# A Minibinder Against a Beta-Aryl Ether-Cleaving Protein

The starting design is an 85-residue minibinder, with a short strand near its N-terminus and four helices. Its target is a beta-aryl ether-cleaving protein from Hyphomicrobiales, possibly just one domain of it, and the design has no reliably predicted way of sitting against it. All structures here are predictions, and every verdict on binding is computed from them rather than measured.

Target sequence: MTILLYDLVGSDPSRPFSPHCWKARMALAHKGLAFEALPTRFTEVSDVEGGGGARGRTVPVIRDGETVVQDSFAIAEYLDDTYPDRPALFQGQSGRALARFVESWTQRTLHPAIVRATILDIHAAQDDENKAFFRAKREKAFGKPLEEVQDGRTEEKRLAASKSLEPLRATLRNQPFLAGERPMFADYIVFGGFQWLRVLSTFRLLDDGDPIADWFERCLDLHGGLGRQVPSAA

Starting binder: MARRIKTSNGRTYTRAEAIRRAIELARKRRDNGGIEGLSIAERILLRELLDGILGEDEIAYILISSKDDQHLIEYLESELEEEER

Folding the sequences together gives this model.
């Protein structure tokens, strides 16, 4: 029985890029669960099964038999609850609670830095219809052109973004993963952001020799190199 | 799968209800001197509604943290029009 994963892509369906979808992809692989990725573009997201409710329709979405789960964190919780005999994604309820903090921190530090450095690369990765859709939606939300949103590539802004990651860097000096000796969902939360950057942009956020870069290389090689199999933009 | 936004005050909202309530609170904040124009309960509610409305959108943090209430209101009004279309 193969799980279906609705997985965001641009013009090239072999290059999934979404940080949220990468969290789900890594979680499935961590559990050793076979899955089939269903390439989904921004304009197609509204057609994904499971209905949007209050959040509207987003990806990732999985279908596991008759069960449909939307939201990357909810997917990870579902997998631990449903497949407890497979490697855990969270270390108990306390681990789930701390992973929520990691998600909030990542979305408020790393993701904004990536957007401000690379939103034009994200746009460029879309086909023509989705370029127009992406620009219209994002410019409405930001209240300004994408070209003005992308202001994070100066050396001053790069250094500030990198410095904001010091809690992550300091942790990784002393252990191979955020979860300790082995990766758990908290690692995949942060990994999704760096994979997003890696797949879509040649922009270099981190200095050479950064412990975060060493950790990211370890994550790329997890699960038979699942992350590394997608070519980088660089 | 949850189809409504739940907030810590125990209430649930459809997307349209959440957007309308968020607009009301954002207008109140704009019209009454900023954050001081909302009670603590209203500040919490507005943040919970915005989090529920925006979900896993990589730009949600900009709208949730915005000091530009007029832009936030205009964005939410546009979203409500799409929701009710």
């Amino acid at each position: 029985m193969t799980i279906l994963l609705y997985d965001l892509v641009g013009s090239d369906p072999s290059r999934p890029f979404s940080p949220h979808c990468w969290k789900a992809r890594m979680a499935l692989a961590h559990k050793g669960l076979a899955f089939e990725a269903l390439p989904t573009r921004f304009t197609e997201v509204s057609d994904v099964e499971g209905g949007g409710g209050a959040r509207g329709r987003t990806v990732p979405v999985i279908r596991d038999g008759e069960t449909v789960v939307q939201d990357s964190f909810a997917i990870a919780e579902y997998l631990d609850d449903t497949y407890p005999d497979r490697p855990a994604l969270f270390q108990g309820q306390s681990g789930r609670a701390l992973a929520r903090f990691v998600e909030s921190w990542t979305q408020r530090t790393l993701h904004p830095a990536i957007v401000r450095a690379t939103i034009l690369d994200i746009h460029a990765a879309q086909d023509d219809e989705n370029k127009a859709f992406f620009r219209a939606k994002r410019e409405k939300a930001f209240g300004k052109p994408l070209e003005e949103v992308q202001d994070g590539r100066t050396e001053e802004k790069r250094l500030a973004a990198s410095k904001s990651l010091e809690p992550l860097r300091a942790t990784l000096r002393n252990q191979p993963f955020l979860a300790g000796e082995r990766p758990m969902f908290a690692d995949y939360i942060v990994f999704g952001g760096f994979q997003w950057l890696r797949v879509l942009s040649t922009f270099r956020l981190l200095d050479d020799g950064d412990p975060i870069a060493d950790w990211f290389e370890r994550c790329l090689d997890l699960h038979g190199g699942l992350g590394r199999q997608v070519p980088s933009a660089a | 799968m949850a189809r409504r936004i739940k907030t810590s005050n125990g209430r649930t909202y459809t997307r349209a209800e959440a957007i309308r309530r968020a607009i009301e609170l954002a207008r109140k904040r704009r019209d009454n001197g900023g954050i001081e124009g909302l009670s603590i309960a209203e500040r919490i509610l507005l943040r919970e509604l915005l989090d529920g409305i925006l979900g896993e959108d990589e730009i949600a943090y900009i709208l949730i943290s915005s000091k530009d209430d007029q832009h936030l209101i205009e964005y939410l009004e546009s979203e409500l029009e799409e929701e009710e279309r």

Each round edits the template, meaning the best design so far, and is judged against it. Edited residues always belong to the binder.

## Round 1: Ile59 to Gln

Ile59 lies in helix 3, with no contacts that can be assigned yet. Replacing it with polar Gln gives a poorer predicted binder. The variant also lacks a reliable placement, so contacts offer no explanation, and Ile stays.

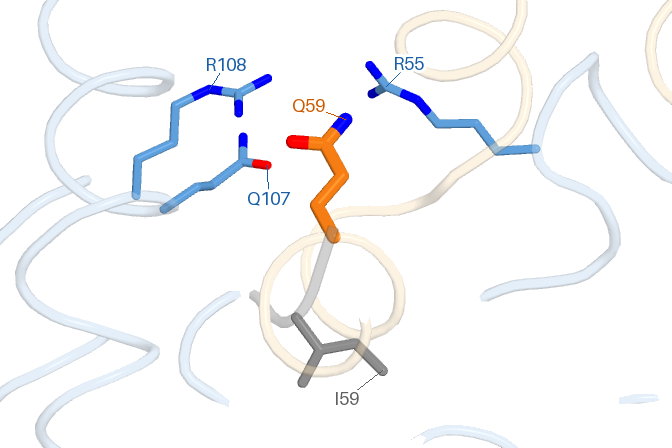
Ile59 to Gln near target Arg55, Gln107 and Arg108, with the old binder laid onto the new pose; the old side chain is gray, the new one orange and the target's residues blue. In every panel, a dashed line is a polar contact in that particular model; the text counts only contacts that most of the models share.

## Round 2: His71 to Asn

His71, in helix 4, likewise has no known partner. With the smaller Asn, computed binding goes down. The complex remains too uncertain to show why, and the template keeps His.

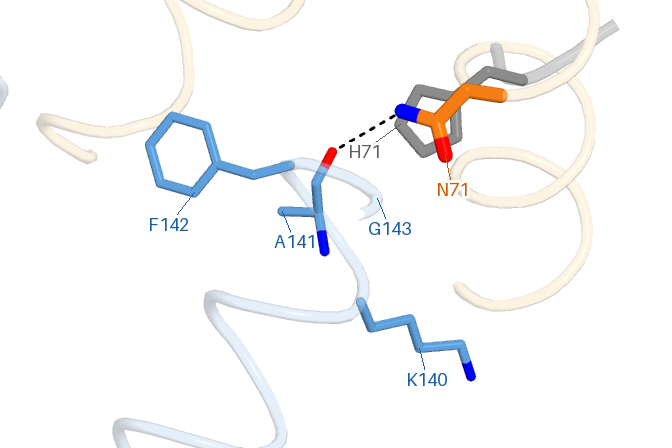
His71 to Asn, with target Lys140, Ala141, Phe142 and Gly143.

## Round 3: Arg47 to Glu

This edit reverses a charge in helix 2, where Arg47 has no assignable contact. The modelled interaction gets stronger, and the variant becomes the template. The binder now takes a defined position, with Glu47 forming a salt bridge to target Arg108. A likely repulsion between arginines seems to have become an attraction.

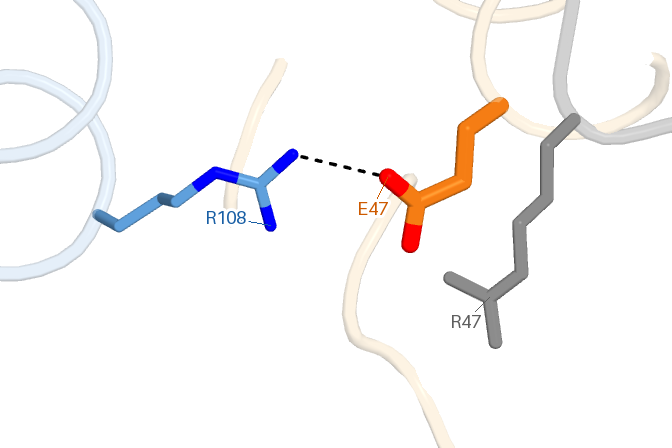
Arg47 to Glu, with target Arg108.

## Round 4: Glu79 to Asp

Glu79 in helix 4 forms a salt bridge with target Arg55. Shortening it to Asp leaves predicted binding about level. Asp79 keeps the bridge and packs against Arg55, while binder Glu82 pairs with target Lys140. Either acid apparently serves in this arrangement, and the template retains Glu.

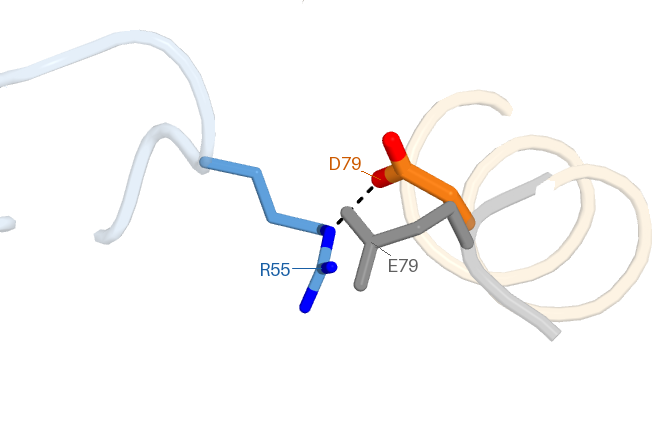
Glu79 to Asp, with target Arg55.

## Round 5: Glu56 to Met

Glu56, in the loop between helices 2 and 3, has a crowded polar setting on the target. It hydrogen-bonds to His20 and Ser72, pairs with Lys23 and presses against Asp71, whose negative charge, like that of nearby Glu103, matches its own.

Met brings a predicted gain and is carried forward. The binder shifts, and Met56 lies against target Arg138. Binder Leu63 meets target Phe142, Arg3 meets target Gly56, and Glu79 now pairs with target Lys140. Binder Asp57 and Glu58 give up their salt bridges to Arg138. Relief of charge repulsion and new nonpolar packing probably outweigh the lost polar bonds.

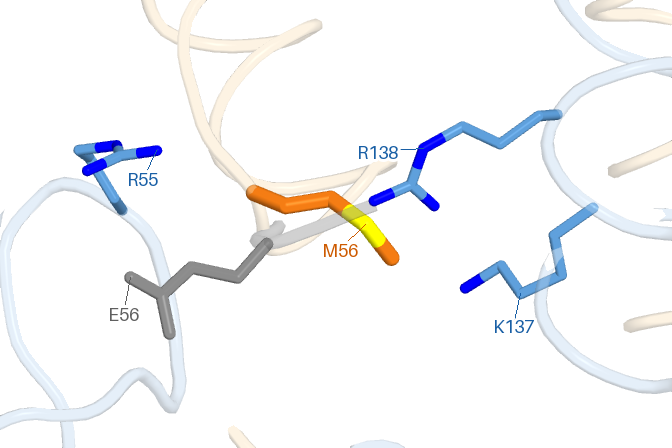
Glu56 to Met, with the old binder laid onto the new pose, near target Arg55, Lys137 and Arg138.

## Round 6: Glu47 to Asp

Glu47 holds the salt bridge to target Arg108. Asp, with the same charge on a shorter arm, makes the modelled interaction weaker. It finds no lasting partner, and the binder shifts: its Asp51 takes over Arg108, while its Leu63 leaves target Ala141 and Phe142. Glu, which is kept, may supply the reach needed to hold the bridge and that packing together.

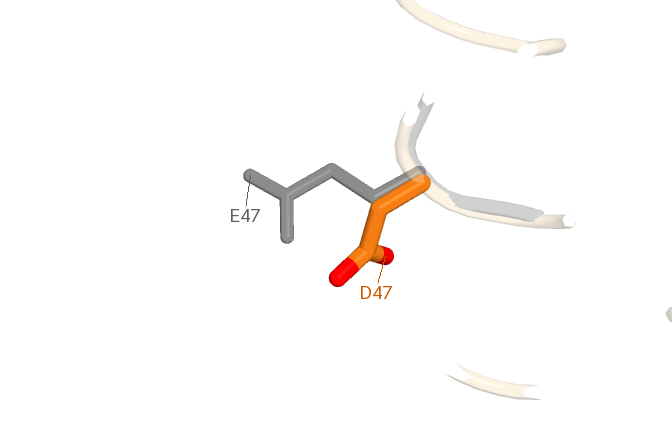
Glu47 to Asp, with the old binder laid onto the new pose and no target residue close enough to be drawn.

## Round 7: Glu47 to Lys

The same partner of target Arg108 now becomes positively charged Lys. The predicted loss is large, and Glu stays. As with the original Arg, the binder has no dependable placement, which suggests that Arg108 disfavors a positive neighbor here.

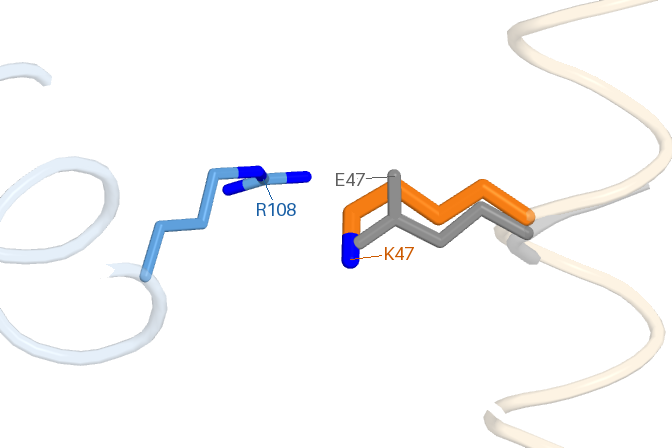
Glu47 to Lys, with the variant laid onto the earlier design's pose, beside target Arg108.

## Round 8: Asp57 to Phe and Glu58 to Asp

Both residues lie at the start of helix 3. Asp57 hydrogen-bonds to target His20, and Glu58 rests against target Val115 and Trp196. The double variant is a better predicted binder, so both edits enter the template.

Phe57 packs along target Gln107 and Arg108, while Asp58 touches only Val115. An aromatic ring can cover the aliphatic stems of such polar residues, a plausible benefit, but the edits arrive together and neither can claim the credit.

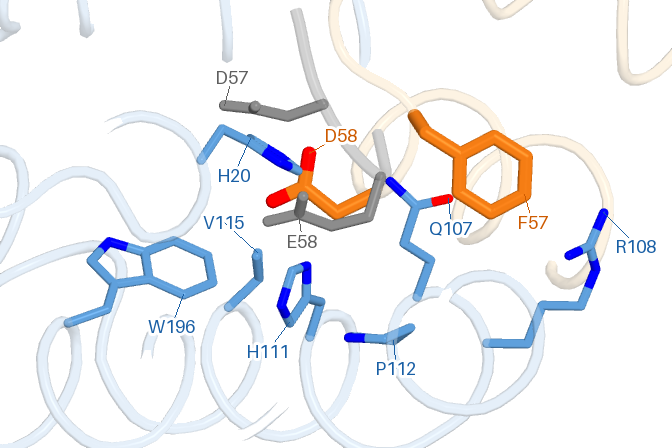
Asp57 to Phe and Glu58 to Asp, with target His20, Gln107, Arg108, Val115 and Trp196 among the residues drawn.

## Round 9: Met56 to Tyr

Met56 leans on target Arg138 from the loop. With Tyr, computed binding goes up, and the edit is adopted. The ring keeps Arg138 and also reaches target Phe42. A broad, flat side chain probably suits a spot bordered by an aromatic ring and an arginine.

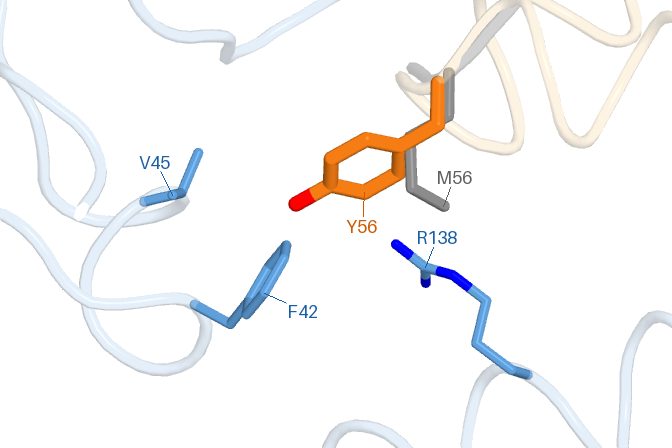
Met56 to Tyr, with target Phe42, Val45 and Arg138.

## Round 10: Leu54 to Ala

Leu54 in helix 2 only grazes target Ala141. Trimming it to Ala produces a predicted loss. Ala54 makes no persistent contact, and in helix 3, Ile62 loses target Pro112 and Arg116 while Leu63 loses Phe142. Leu54 may therefore help position that helix, and it is retained.

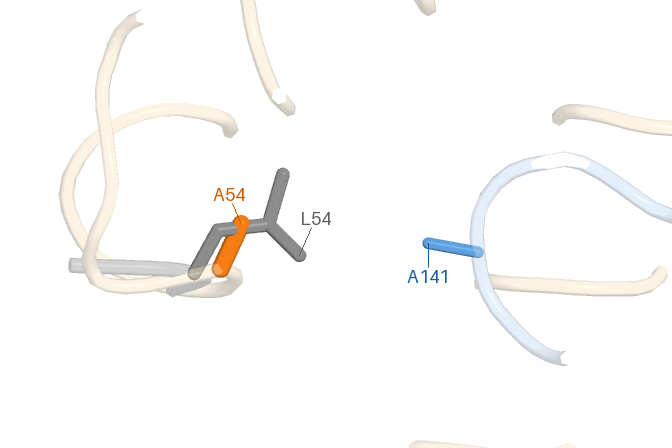
Leu54 to Ala, with target Ala141.

## Round 11: Glu79 to Ser

Glu79 is now paired with target Lys140. The Ser variant is a poorer predicted binder and is set aside. Short and uncharged, Ser holds no steady contact. Since Asp was tolerated in the earlier arrangement, the negative charge is probably what counts.

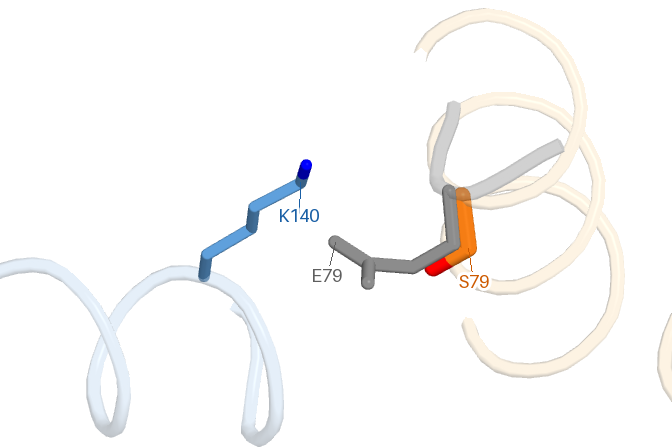
Glu79 to Ser, with target Lys140.

## Round 12: Glu47 to Tyr and Leu54 to Glu

These edits in helix 2 replace the partner of target Arg108 and the leucine that brushes target Ala141. Computed binding falls steeply, and neither is kept. No reliable complex remains. Losing the salt bridge and putting a charge in place of a supporting leucine could both hurt, but their shares cannot be separated.

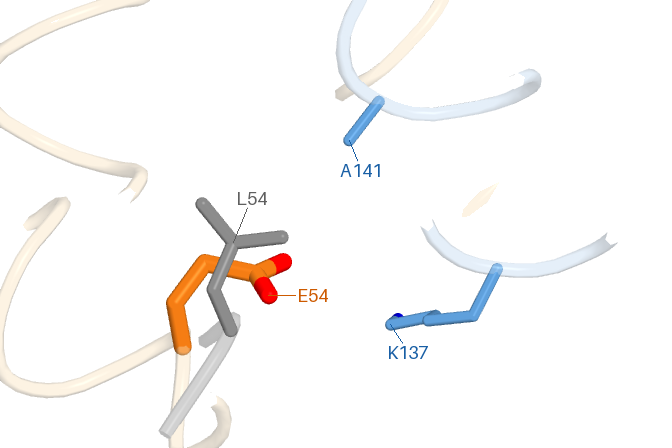
Leu54 to Glu, with target Lys137 and Ala141.

## Round 13: Tyr56 to Leu

Tyr56 spans target Phe42 and Arg138. With Leu, the modelled interaction weakens, so Tyr remains. Leu56 misses Phe42 and only skims Arg138, while binder Asp58 moves from target Val115 to His111. Like Met, Leu seems unable to cover both partners as the ring does.

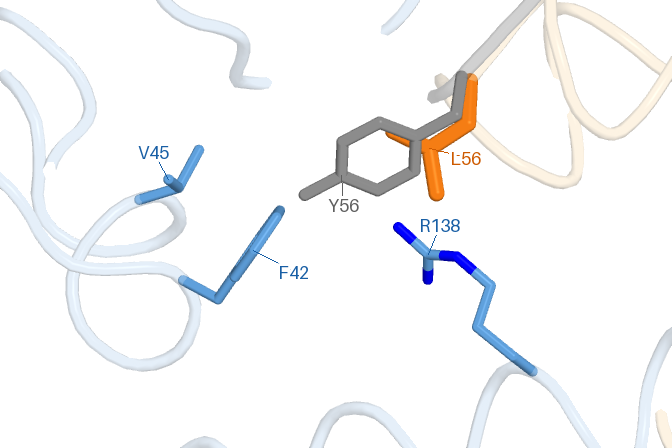
Tyr56 to Leu, with target Phe42, Val45 and Arg138.

## Round 14: Ile5 to Met

Ile5, in the binder's strand, makes glancing contact with target Ala54. Met gives a much poorer predicted binder and is dropped. Yet it packs against Ala54, and binder Asp58 gains contact with target His111, so the contacts do not explain the result. Beta-branched Ile may simply support the strand better.

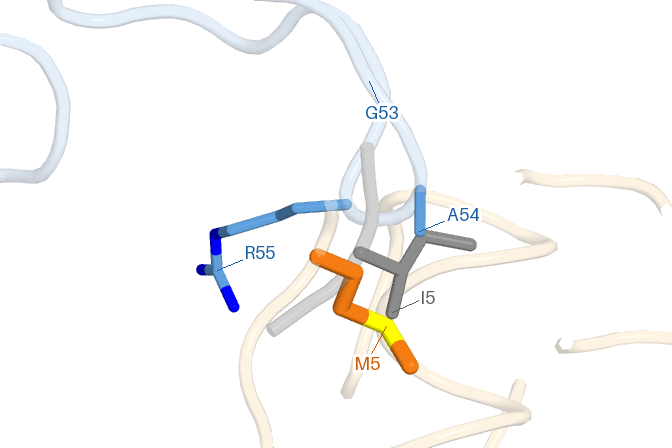
Ile5 to Met, with target Gly53, Ala54 and Arg55.

## Round 15: Tyr61 to Leu

Tyr61 in helix 3 covers target Arg108 and Pro112. Exchanging it for Leu causes a large predicted loss, and the template keeps Tyr. Leu61 still touches Arg108 but no longer Pro112. Aromatic faces stack well on proline, an interaction Leu probably cannot replace.

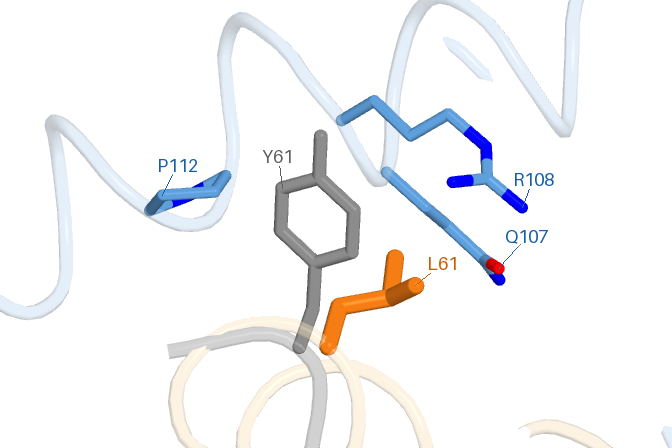
Tyr61 to Leu, with target Gln107, Arg108 and Pro112.

## Round 16: Leu54 to Tyr

Leu54, in light contact with target Ala141, is now enlarged to Tyr. Computed binding goes down, leaving Leu in place.

Tyr54 packs on Ala141 and hydrogen-bonds to target Arg138, and binder Asp58 bonds to target His20 and His111. However, Tyr56 loses target Phe42, Asp58 loses Val115 and Ile62 loses Arg116. Both smaller and larger replacements disturb neighboring contacts, suggesting that Leu fits as a spacer.

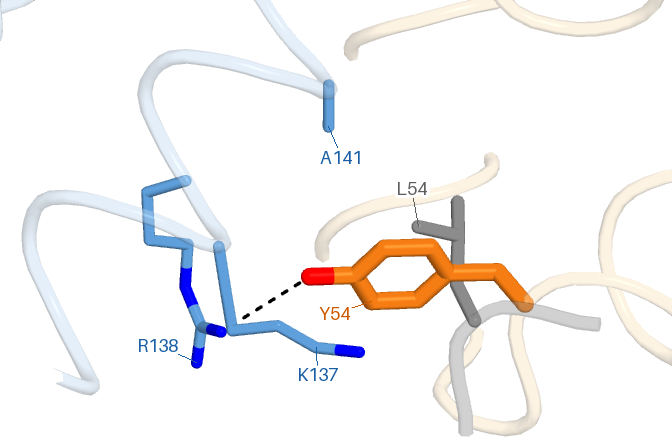
Leu54 to Tyr, with target Lys137, Arg138 and Ala141.

## Round 17: Ile19 to Leu and Leu63 to Gln

Ile19 in helix 1 has no regular contact with the target, whereas Leu63 in helix 3 sits against target Ala141 and Phe142. Together the edits make the modelled interaction far weaker, and both are discarded.

The binder adopts a different position, with Leu19 still out of contact and Gln63 just brushing target Arg116, Phe142 and Lys144. A polar amide on a nonpolar patch is the likelier cause, though an effect of Leu19 on the fold cannot be excluded.

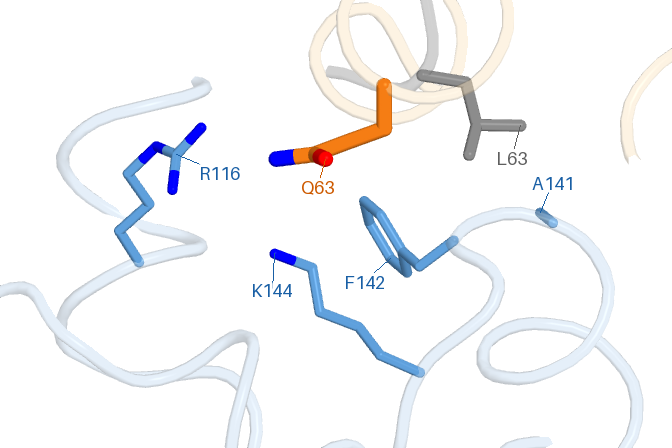
Leu63 to Gln, with target Arg116, Ala141, Phe142 and Lys144.

## Round 18: Lys6 to Arg

Lys6 in the strand lightly touches target Ala54. Arg leaves computed binding essentially unchanged, and the template keeps Lys. Arg6 hydrogen-bonds to Ala54 backbone to backbone, which may be why the choice between these basic side chains matters little.

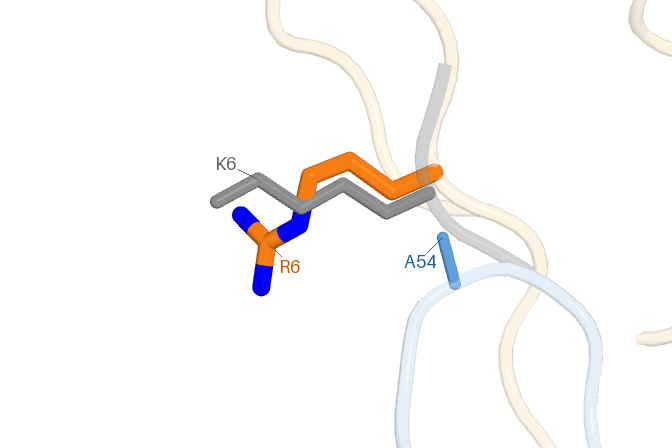
Lys6 to Arg, with target Ala54.

## The resulting design

The best design is the template from round 9, carrying Arg47 to Glu, Glu56 to Tyr by way of Met, Asp57 to Phe and Glu58 to Asp. It is a far better predicted binder than the start, with a confidently modelled interface.

Final binder: MARRIKTSNGRTYTRAEAIRRAIELARKRRDNGGIEGLSIAERILLEELLDGILGYFDIAYILISSKDDQHLIEYLESELEEEER

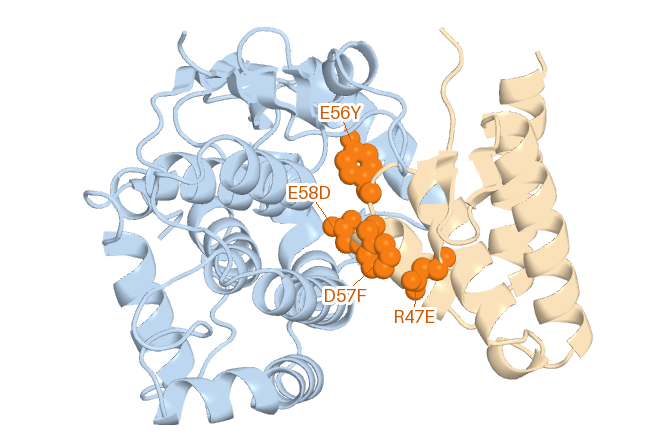
The whole final complex, with the target pale blue, the binder pale orange and the side chains that differ from the start as orange spheres.

## What this target wants from a binder

The predictions favor a largely nonpolar center, supplied by helix 3 and the loop before it. Aromatic rings suit binder position 56, against target Phe42 and Arg138, and position 61, against Arg108 and Pro112. Phe57 adds a ring over Gln107 and Arg108, though it is tested only alongside Asp58. Binder Ile59, Ile62 and Leu63 gather around target Phe142, with Ile62 also covering Pro112, Val115 and Arg116.

Around this center, the models favor acids facing the target's basic residues. Position 47 prefers Glu, long enough to reach Arg108, and position 79 an acid, here paired with Lys140. Binder Glu82 shares that lysine, and Asp51 pairs with target Arg55. In helix 4, His71 hydrogen-bonds to the target backbone at Ala141 and Gly143, while Tyr75 packs on Lys140 and Ala141.

The predictions argue against a positive charge at binder position 47, Glu at 56, Leu in place of the rings at 56 and 61, and probably a polar residue at 63. They also favor keeping Ile5 and Leu54: both touch the target only lightly, yet replacements that make more contact still lower computed binding.